Q: The target is a universal stress protein from Halobacteria: MYDAILLATDGSEAAGAALDHAVTTADAHGATLHALSVADERIALAADDTDDTRAELRERAQTAVDDAAGTASASGVHVETDVRDGVPFREVLACAADVDVGLIVVGTHGREGREKRINMGSTAERVVNGADRPVLVVR

The starting design is a 64-residue minibinder: MKYDVYIEPKRVNKGKSRISLLTGDGKVIMELYFSKKASKKEYEKRMALMELYAREYLKKVYKQ

The predicted pose of the binder on its target:
Amino acid sequence: MYDAILLATDGSEAAGAALDHAVTTADAHGATLHALSVADERIALAADDTDDTRAELRERAQTAVDDAAGTASASGVHVETDVRDGVPFREVLACAADVDVGLIVVGTHGREGREKRINMGSTAERVVNGADRPVLVVR
Amino acid sequence: MKYDVYIEPKRVNKGKSRISLLTGDGKVIMELYFSKKASKKEYEKRMALMELYAREYLKKVYKQ
């Protein structure tokens, strides 16, 4: 039984499938959906203008969780949103523990090729390896 | 069937079990990872979840 389900989302089209499955699972179990998006600090620190990039990543993360909340609410699922700065897999695992979710839902990669795959695939792999609870990886 | 799906359980490295949902031509749709120490009752719940996802996938592909 799941009281809460964590969805880690970046708002991409690939994340849409993960969102759909997270909503379906939350609805089936009467669970709260906790939608998390992480502004990847590694990307911000690698940029020429760190502060501007960090702000842009936070705004994208906020848009991603707002989109997830809209979808969940339209299906009658109670949703909480969360935006964090940090390394994605670490923040996903930390958030799962903080909320004590029964399931973590992650996508793998978006449309932007190998570099995006490494980030999203690496995140999914590290979440699977580090989690002490079930993880659904949606491709 | 051209829209068949398969549910494939497997044990994987690092103490995990995996249940995969695949298309009939072998494309992975999703994978559920959980402890290999899951009880029989927990395993059955994971399988039931994957069966739900299989039905939802087929509904979207066929549009009912």
């Amino acid at each position: 039984m799941y009281d809460a389900i964590l969805l880690a989302t970046d708002g991409s089209e690939a994340a849409g499938a993960a969102l759909d499955h997270a909503v379906t699972t939350a609805d089936a179990h009467g669970a709260t959906l906790h939608a998390l998006s992480v502004a990847d600090e590694r990307i911000a620190l690698a940029a020429d203008d760190t502060d501007d990039t960090r702000a842009e990543l936070r705004e994208r993360a906020q848009t991603a969780v707002d989109d997830a909340a809209g979808t969940a609410s339209a299906s009658g699922v109670h949703v909480e949103t969360d935006v964090r700065d940090g390394v994605p897999f670490r923040e996903v695992l930390a958030c799962a523990a903080d909320v004590d979710v029964g399931l973590i839902v992650v996508g793998t990669h978006g449309r932007e090729g190998r570099e995006k795959r490494i980030n999203m695939g690496s995140t999914a792999e590290r979440v699977v390896n580090g989690a002490d609870r079930p993880v659904l990886v949606v491709r | 069937m051209k829209y068949d799906v398969y549910i494939e359980p497997k044990r994987v490295n690092k103490g995990k079990s995996r249940i995969s949902l695949l298309t009939g031509d072998g494309k992975v749709i999703m994978e559920l990872y959980f402890s290999k120490k899951a009880s029989k009752k927990e395993y059955e719940k994971r399988m039931a979840l994957m069966e739900l996802y299989a039905r939802e996938y087929l509904k979207k592909v066929y549009k009912q």

How does it sit on the target?

A: Its third strand runs alongside the target's last strand, with binder I29, E31 and Y33 making backbone hydrogen bonds to target R139, V137 and V135. The binder's helix lies against the target helix carrying D20, H21, T24 and T25. All structures and binding effects here are computed, and only experiments could confirm them.

Q: The first step makes two mutations in the binder, I29->F and L32->F. I29 pairs with the backbone of target R139, and L32 rests on target L136. What happens?

A: They are expected to hurt badly, so the start remains the current lead. Both phenylalanines keep those contacts, but the pose shifts, and the binder's helix loses contacts with target P134, T24 and D20. Extra bulk may displace it.

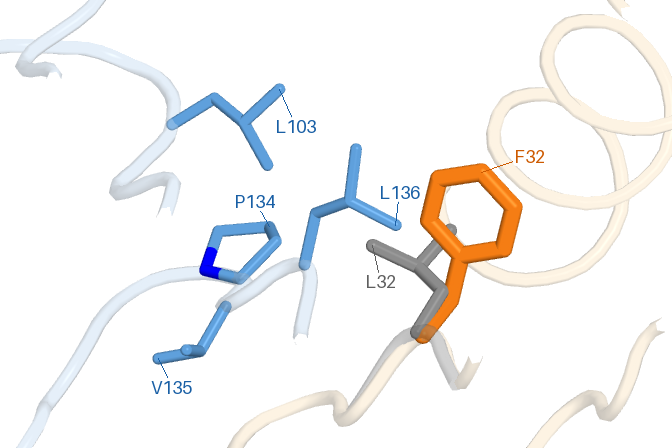
L32->F near target L103, P134, V135 and L136, with the old side chain gray, the new one orange and target residues blue. Only one of the repeated predictions is pictured each time, with dashes for its possible hydrogen bonds; a bond that most other predictions lack is treated as absent in the text.

Q: What about F34->L with K60->L? F34 touches target P134, and K60 forms a salt bridge with target D20.

A: This pair is expected to hurt and is dropped. L34 still reaches the proline, while L60 has no steady partner. Either the lost charge pair or the lost ring could be responsible.

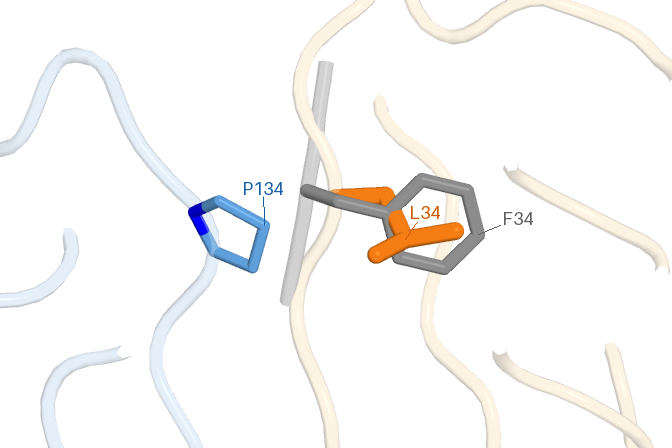
F34->L beside target P134.

Q: M30 lies against target H21, L136 and V138. How does M30->A fare?

A: It is expected to help, and this design becomes the current lead. A30 touches only target V138. A gain despite less contact suggests that methionine is too long for this space.

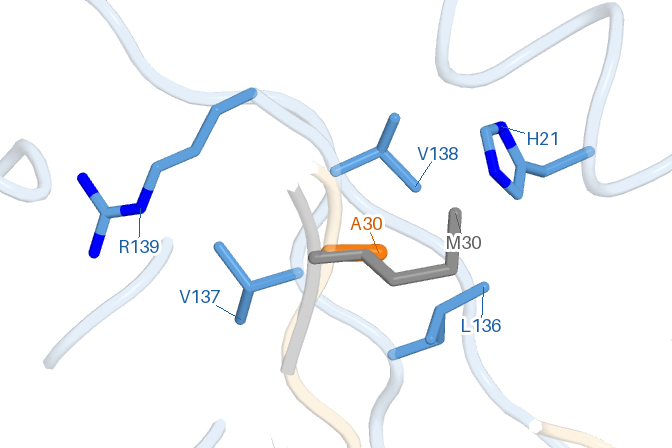
M30->A among target H21, L136 and V138.

Q: Next come K27->D and E31->A. Loop residue K27 has no steady contact, while E31 pairs with the backbone of target V137 and forms a salt bridge with target R139.

A: Little change is expected, so the current lead stays. D27 grazes target K116, and binder Y53 gains contact with target T24. A31 keeps the backbone bond without the salt bridge, which suggests the bridge contributes little.

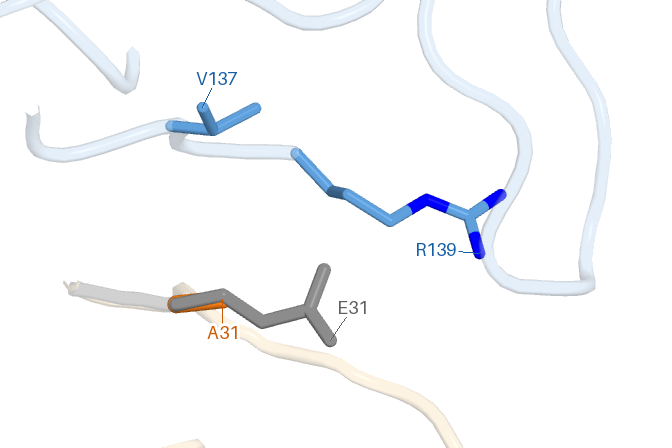
E31->A beside target V137 and R139.

Q: And A30->Q, where the alanine touches target V138?

A: That is expected to hurt a great deal, and alanine stays. Q30 hydrogen-bonds to target H21 and lies against it and target L136, but binder L52 loses target T24. Like methionine, glutamine may be too long, even with a hydrogen bond to offer.

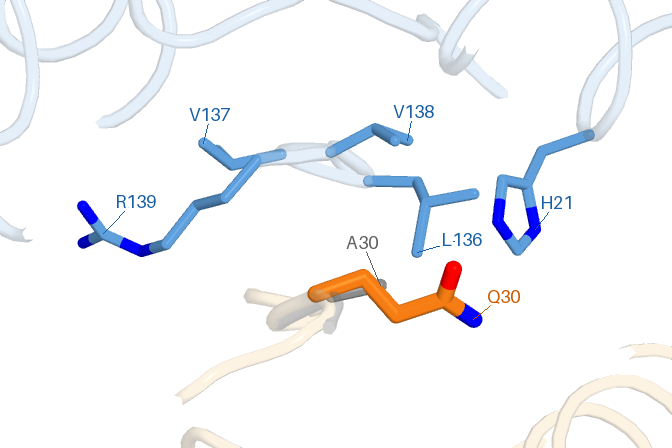
A30->Q near target H21, L136 and V138.

Q: What do I29->V and L32->W do? The old residues supply the backbone bond to target R139 and a contact with target L136.

A: They are expected to hurt severely and are not kept. No reliable pose emerges, so the new contacts are unknown. Tryptophan may be too bulky, though its effect cannot be separated from the valine's.

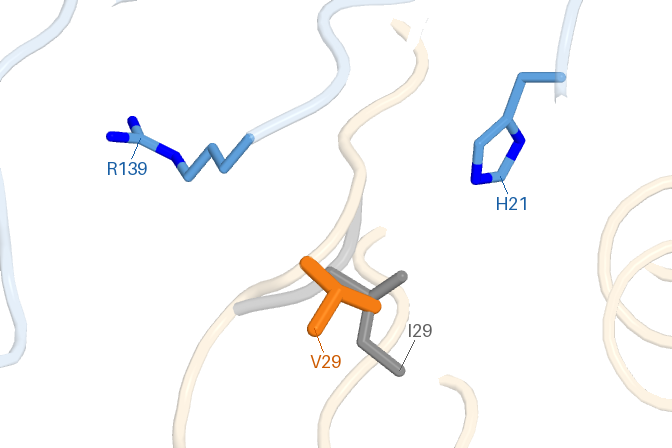
I29->V with target H21 and R139.

Q: Suppose E31->D comes with L32->F. E31 engages target V137 and R139, and L32 sits on target L136.

A: The step is expected to hurt, leaving the current lead in place. D31 keeps both interactions, F32 adds target L103, and binder N13 and K16 gain contacts around target V128. However, binder A30, R46 and L52 lose their contacts with target V138, Y2 and T24, respectively. A ring at position 32 may tilt the binder, gaining some contacts at the cost of others.

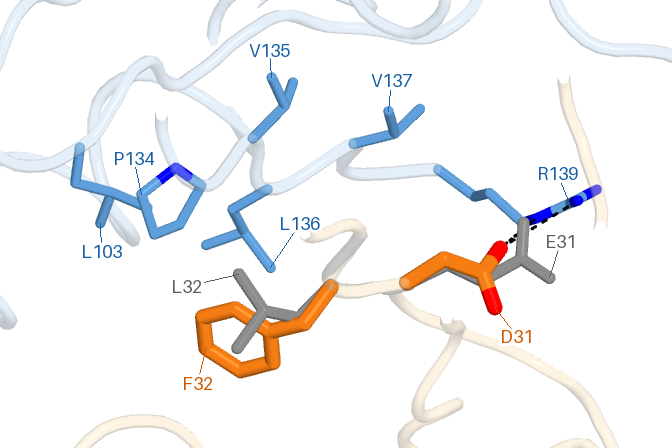
E31->D and L32->F near target L103, L136, V137 and R139.

Q: In the loop before that strand, V28 leans on target R139. Does V28->T matter?

A: It is expected to be neutral and is not carried forward. T28 makes the same contact, probably because threonine and valine are so alike in shape.

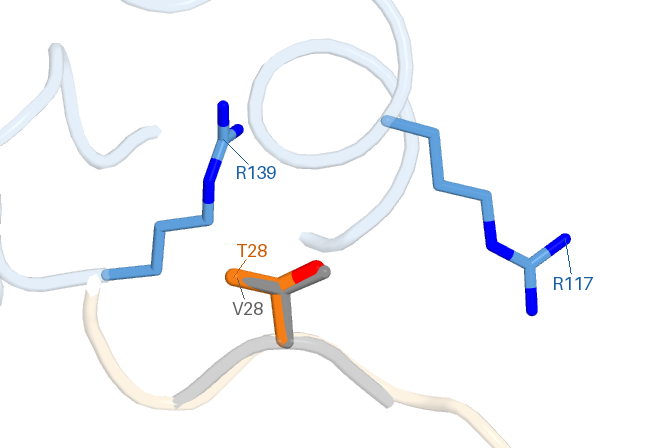
V28->T with target R117 and R139.

Q: How about A30->N with L52->F? A30 touches target V138, and L52, on the binder's helix, touches target T24.

A: Together they are expected to help, and both enter the current lead. N30 hydrogen-bonds to target H21 and contacts target L136 and V138. F52 spans target T24 and A28, and binder K16 settles against target V128. Asparagine may be short enough to bond without crowding, and the ring may cover the target helix better, but neither mutation can take the credit alone.

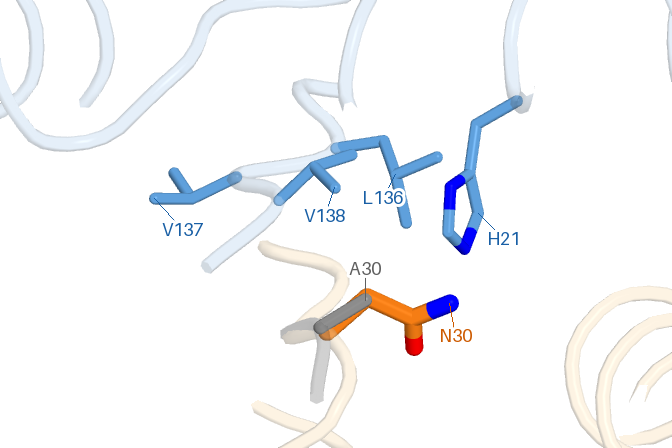
A30->N among target H21, L136 and V138.

Q: With F52 lying across target T24 and A28, what does F52->H do?

A: Histidine is expected to hurt, so phenylalanine stays. H52 only brushes target T24, T25 and A28, and binder K16 no longer rests against target V128. The smaller, more polar ring probably covers this surface less well.

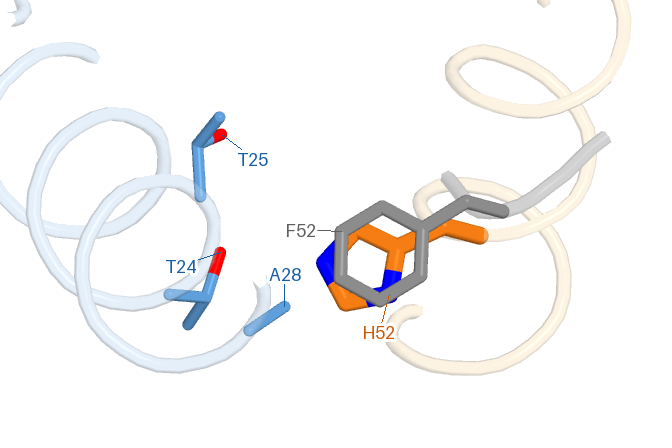
F52->H facing target T24, T25 and A28.

Q: Its neighbor Y53 contacts target H21 and L136 and hydrogen-bonds to target T25. What follows from Y53->I?

A: It is expected to hurt sharply and is set aside. I53 retains only target L136, and binder K16 again loses its packing against target V128. Isoleucine has no hydroxyl and likely lacks the reach to bridge the target's helix and strand.

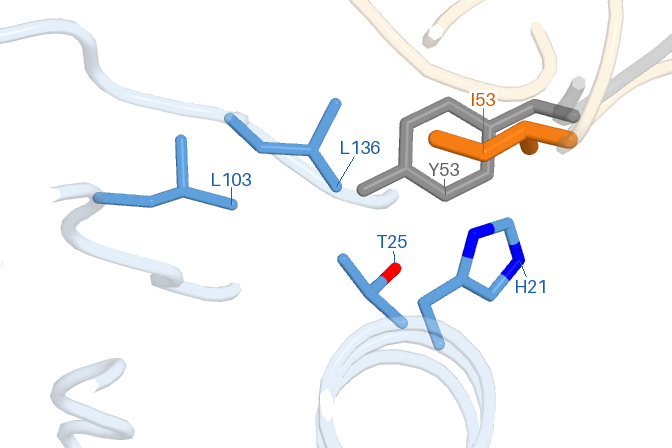
Y53->I near target H21, T25, L103 and L136.

Q: And Y53->L, at that same site, together with I29->Q, where the backbone bonds to target R139?

A: These are expected to hurt, and neither is kept. Q29 preserves the backbone bond. L53 touches target H21 and L136 but makes no bond to target T25, and binder K16's packing on target V128 disappears. Leucine seems to replace only part of what tyrosine does, although the second mutation clouds the comparison.

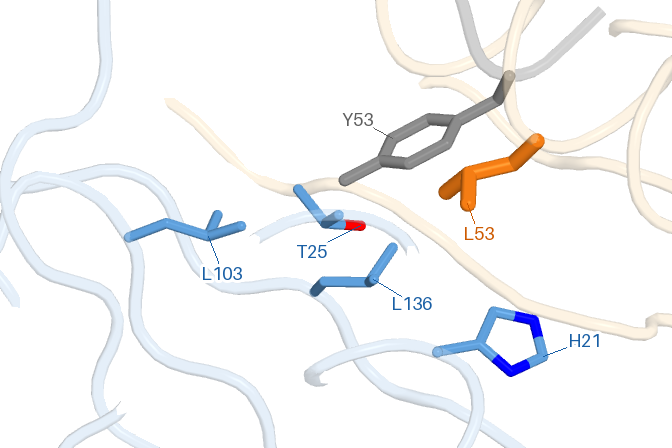
Y53->L with target H21, T25, L103 and L136.

Q: Now take N30->Q and Y33->F. N30 meets target H21, L136 and V138, while Y33 lies on target V128 and V137 and pairs with the backbone of target V135.

A: The combination is expected to hurt greatly, so the current lead holds. F33 keeps the tyrosine's contacts and adds target M120. Q30 still bonds to target H21 and touches target L136, but loses target V138. Glutamine is the likelier cause, given its earlier result alone.

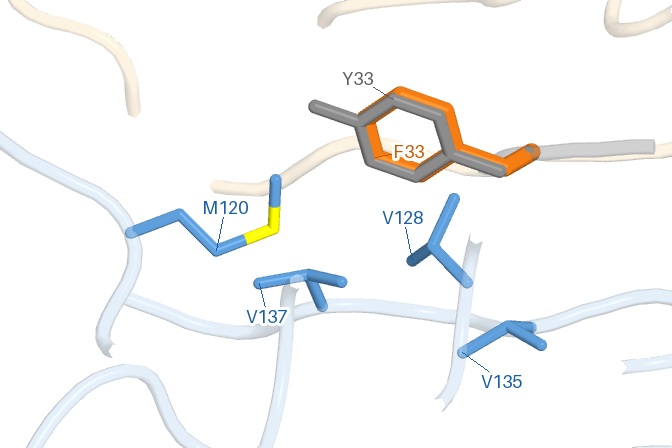
Y33->F among target M120, V128, V135 and V137.

Q: V28 leans on target R139, and E31 forms a salt bridge with it. What about V28->S with E31->Q?

A: They are expected neither to help nor to hurt, and are left out. S28 hardly reaches the arginine, and Q31 keeps just the backbone bond to target V137. Once more, the salt bridge looks dispensable.

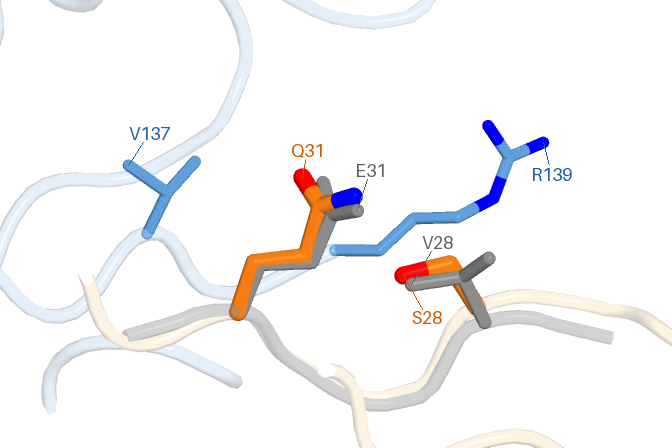
E31->Q and V28->S beside target V137 and R139.

Q: What if F52->L accompanies Y53->N? F52 covers target T24 and A28, and Y53 engages target H21, T25 and L136.

A: That is expected to hurt heavily, and both rings stay. L52 merely skims target A28 and H29, and N53 skims the tyrosine's former partners. Binder K45 and L49 pick up target M1 and T25, while binder K16 stops packing against target V128. The smaller side chains probably leave the helices loosely fitted.

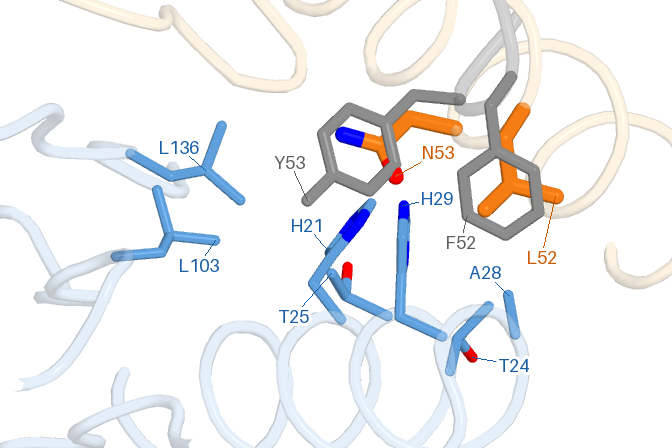
Y53->N and F52->L facing target H21, T24, T25, A28, H29 and L136.

Q: M1 and K36 sit in binder loops with no steady target contact. How do M1->S and K36->A fare?

A: They are expected to help, and both join the current lead. Neither new residue has a steady partner either. Binder K14 gains packing against target N129 and binder K16 loses it against target V128, but the contacts do not explain the improvement.

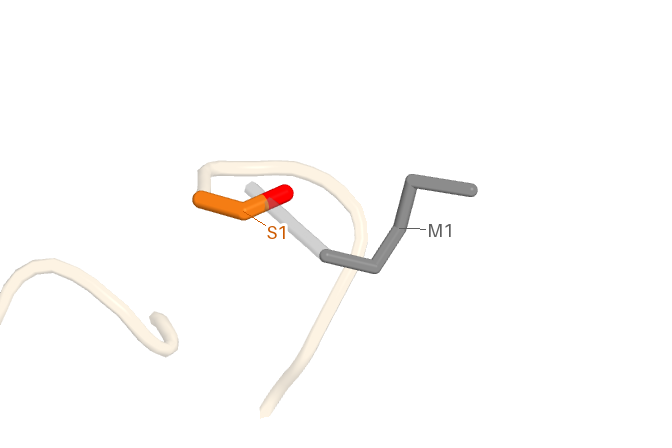
M1->S, with the old binder laid onto the new pose and no target residue close enough to draw.

Q: Which design comes out best overall?

A: The one carrying M1->S, M30->N, K36->A and L52->F relative to the start: SKYDVYIEPKRVNKGKSRISLLTGDGKVINELYFSAKASKKEYEKRMALMEFYAREYLKKVYKQ

It is predicted to be far better than the starting design, and its interface is modelled with confidence.

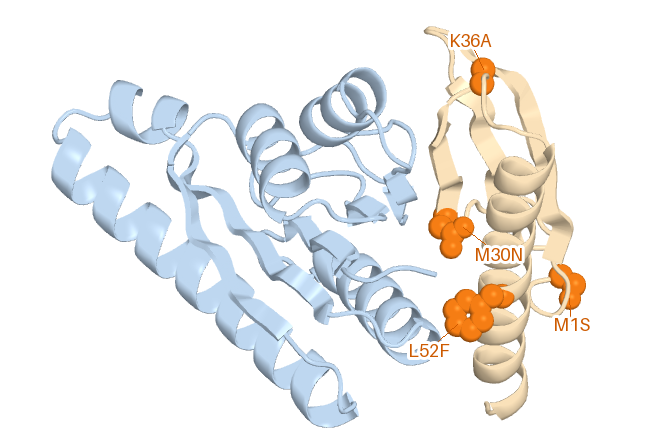
The final complex, with the target pale blue, the binder pale orange and side chains that differ from the start as orange spheres.

Q: So what does this target want from a binder?

A: The predictions favor a strand whose positions 29, 31 and 33 pair with the backbone of target R139, V137 and V135. They prefer a short side chain at binder position 30, either alanine or, alongside F52, asparagine bonding to target H21. On the binder's helix they favor F52 over target T24 and A28, and Y53 reaching target H21, T25 and L136. Binder positions 28 and 31 appear more tolerant.

They disfavor methionine or glutamine at 30, histidine at 52, and smaller nonaromatic residues at 53. They also lean toward keeping binder F34 and K60, and leucine rather than an aromatic ring at 32, though that evidence comes only from paired mutations.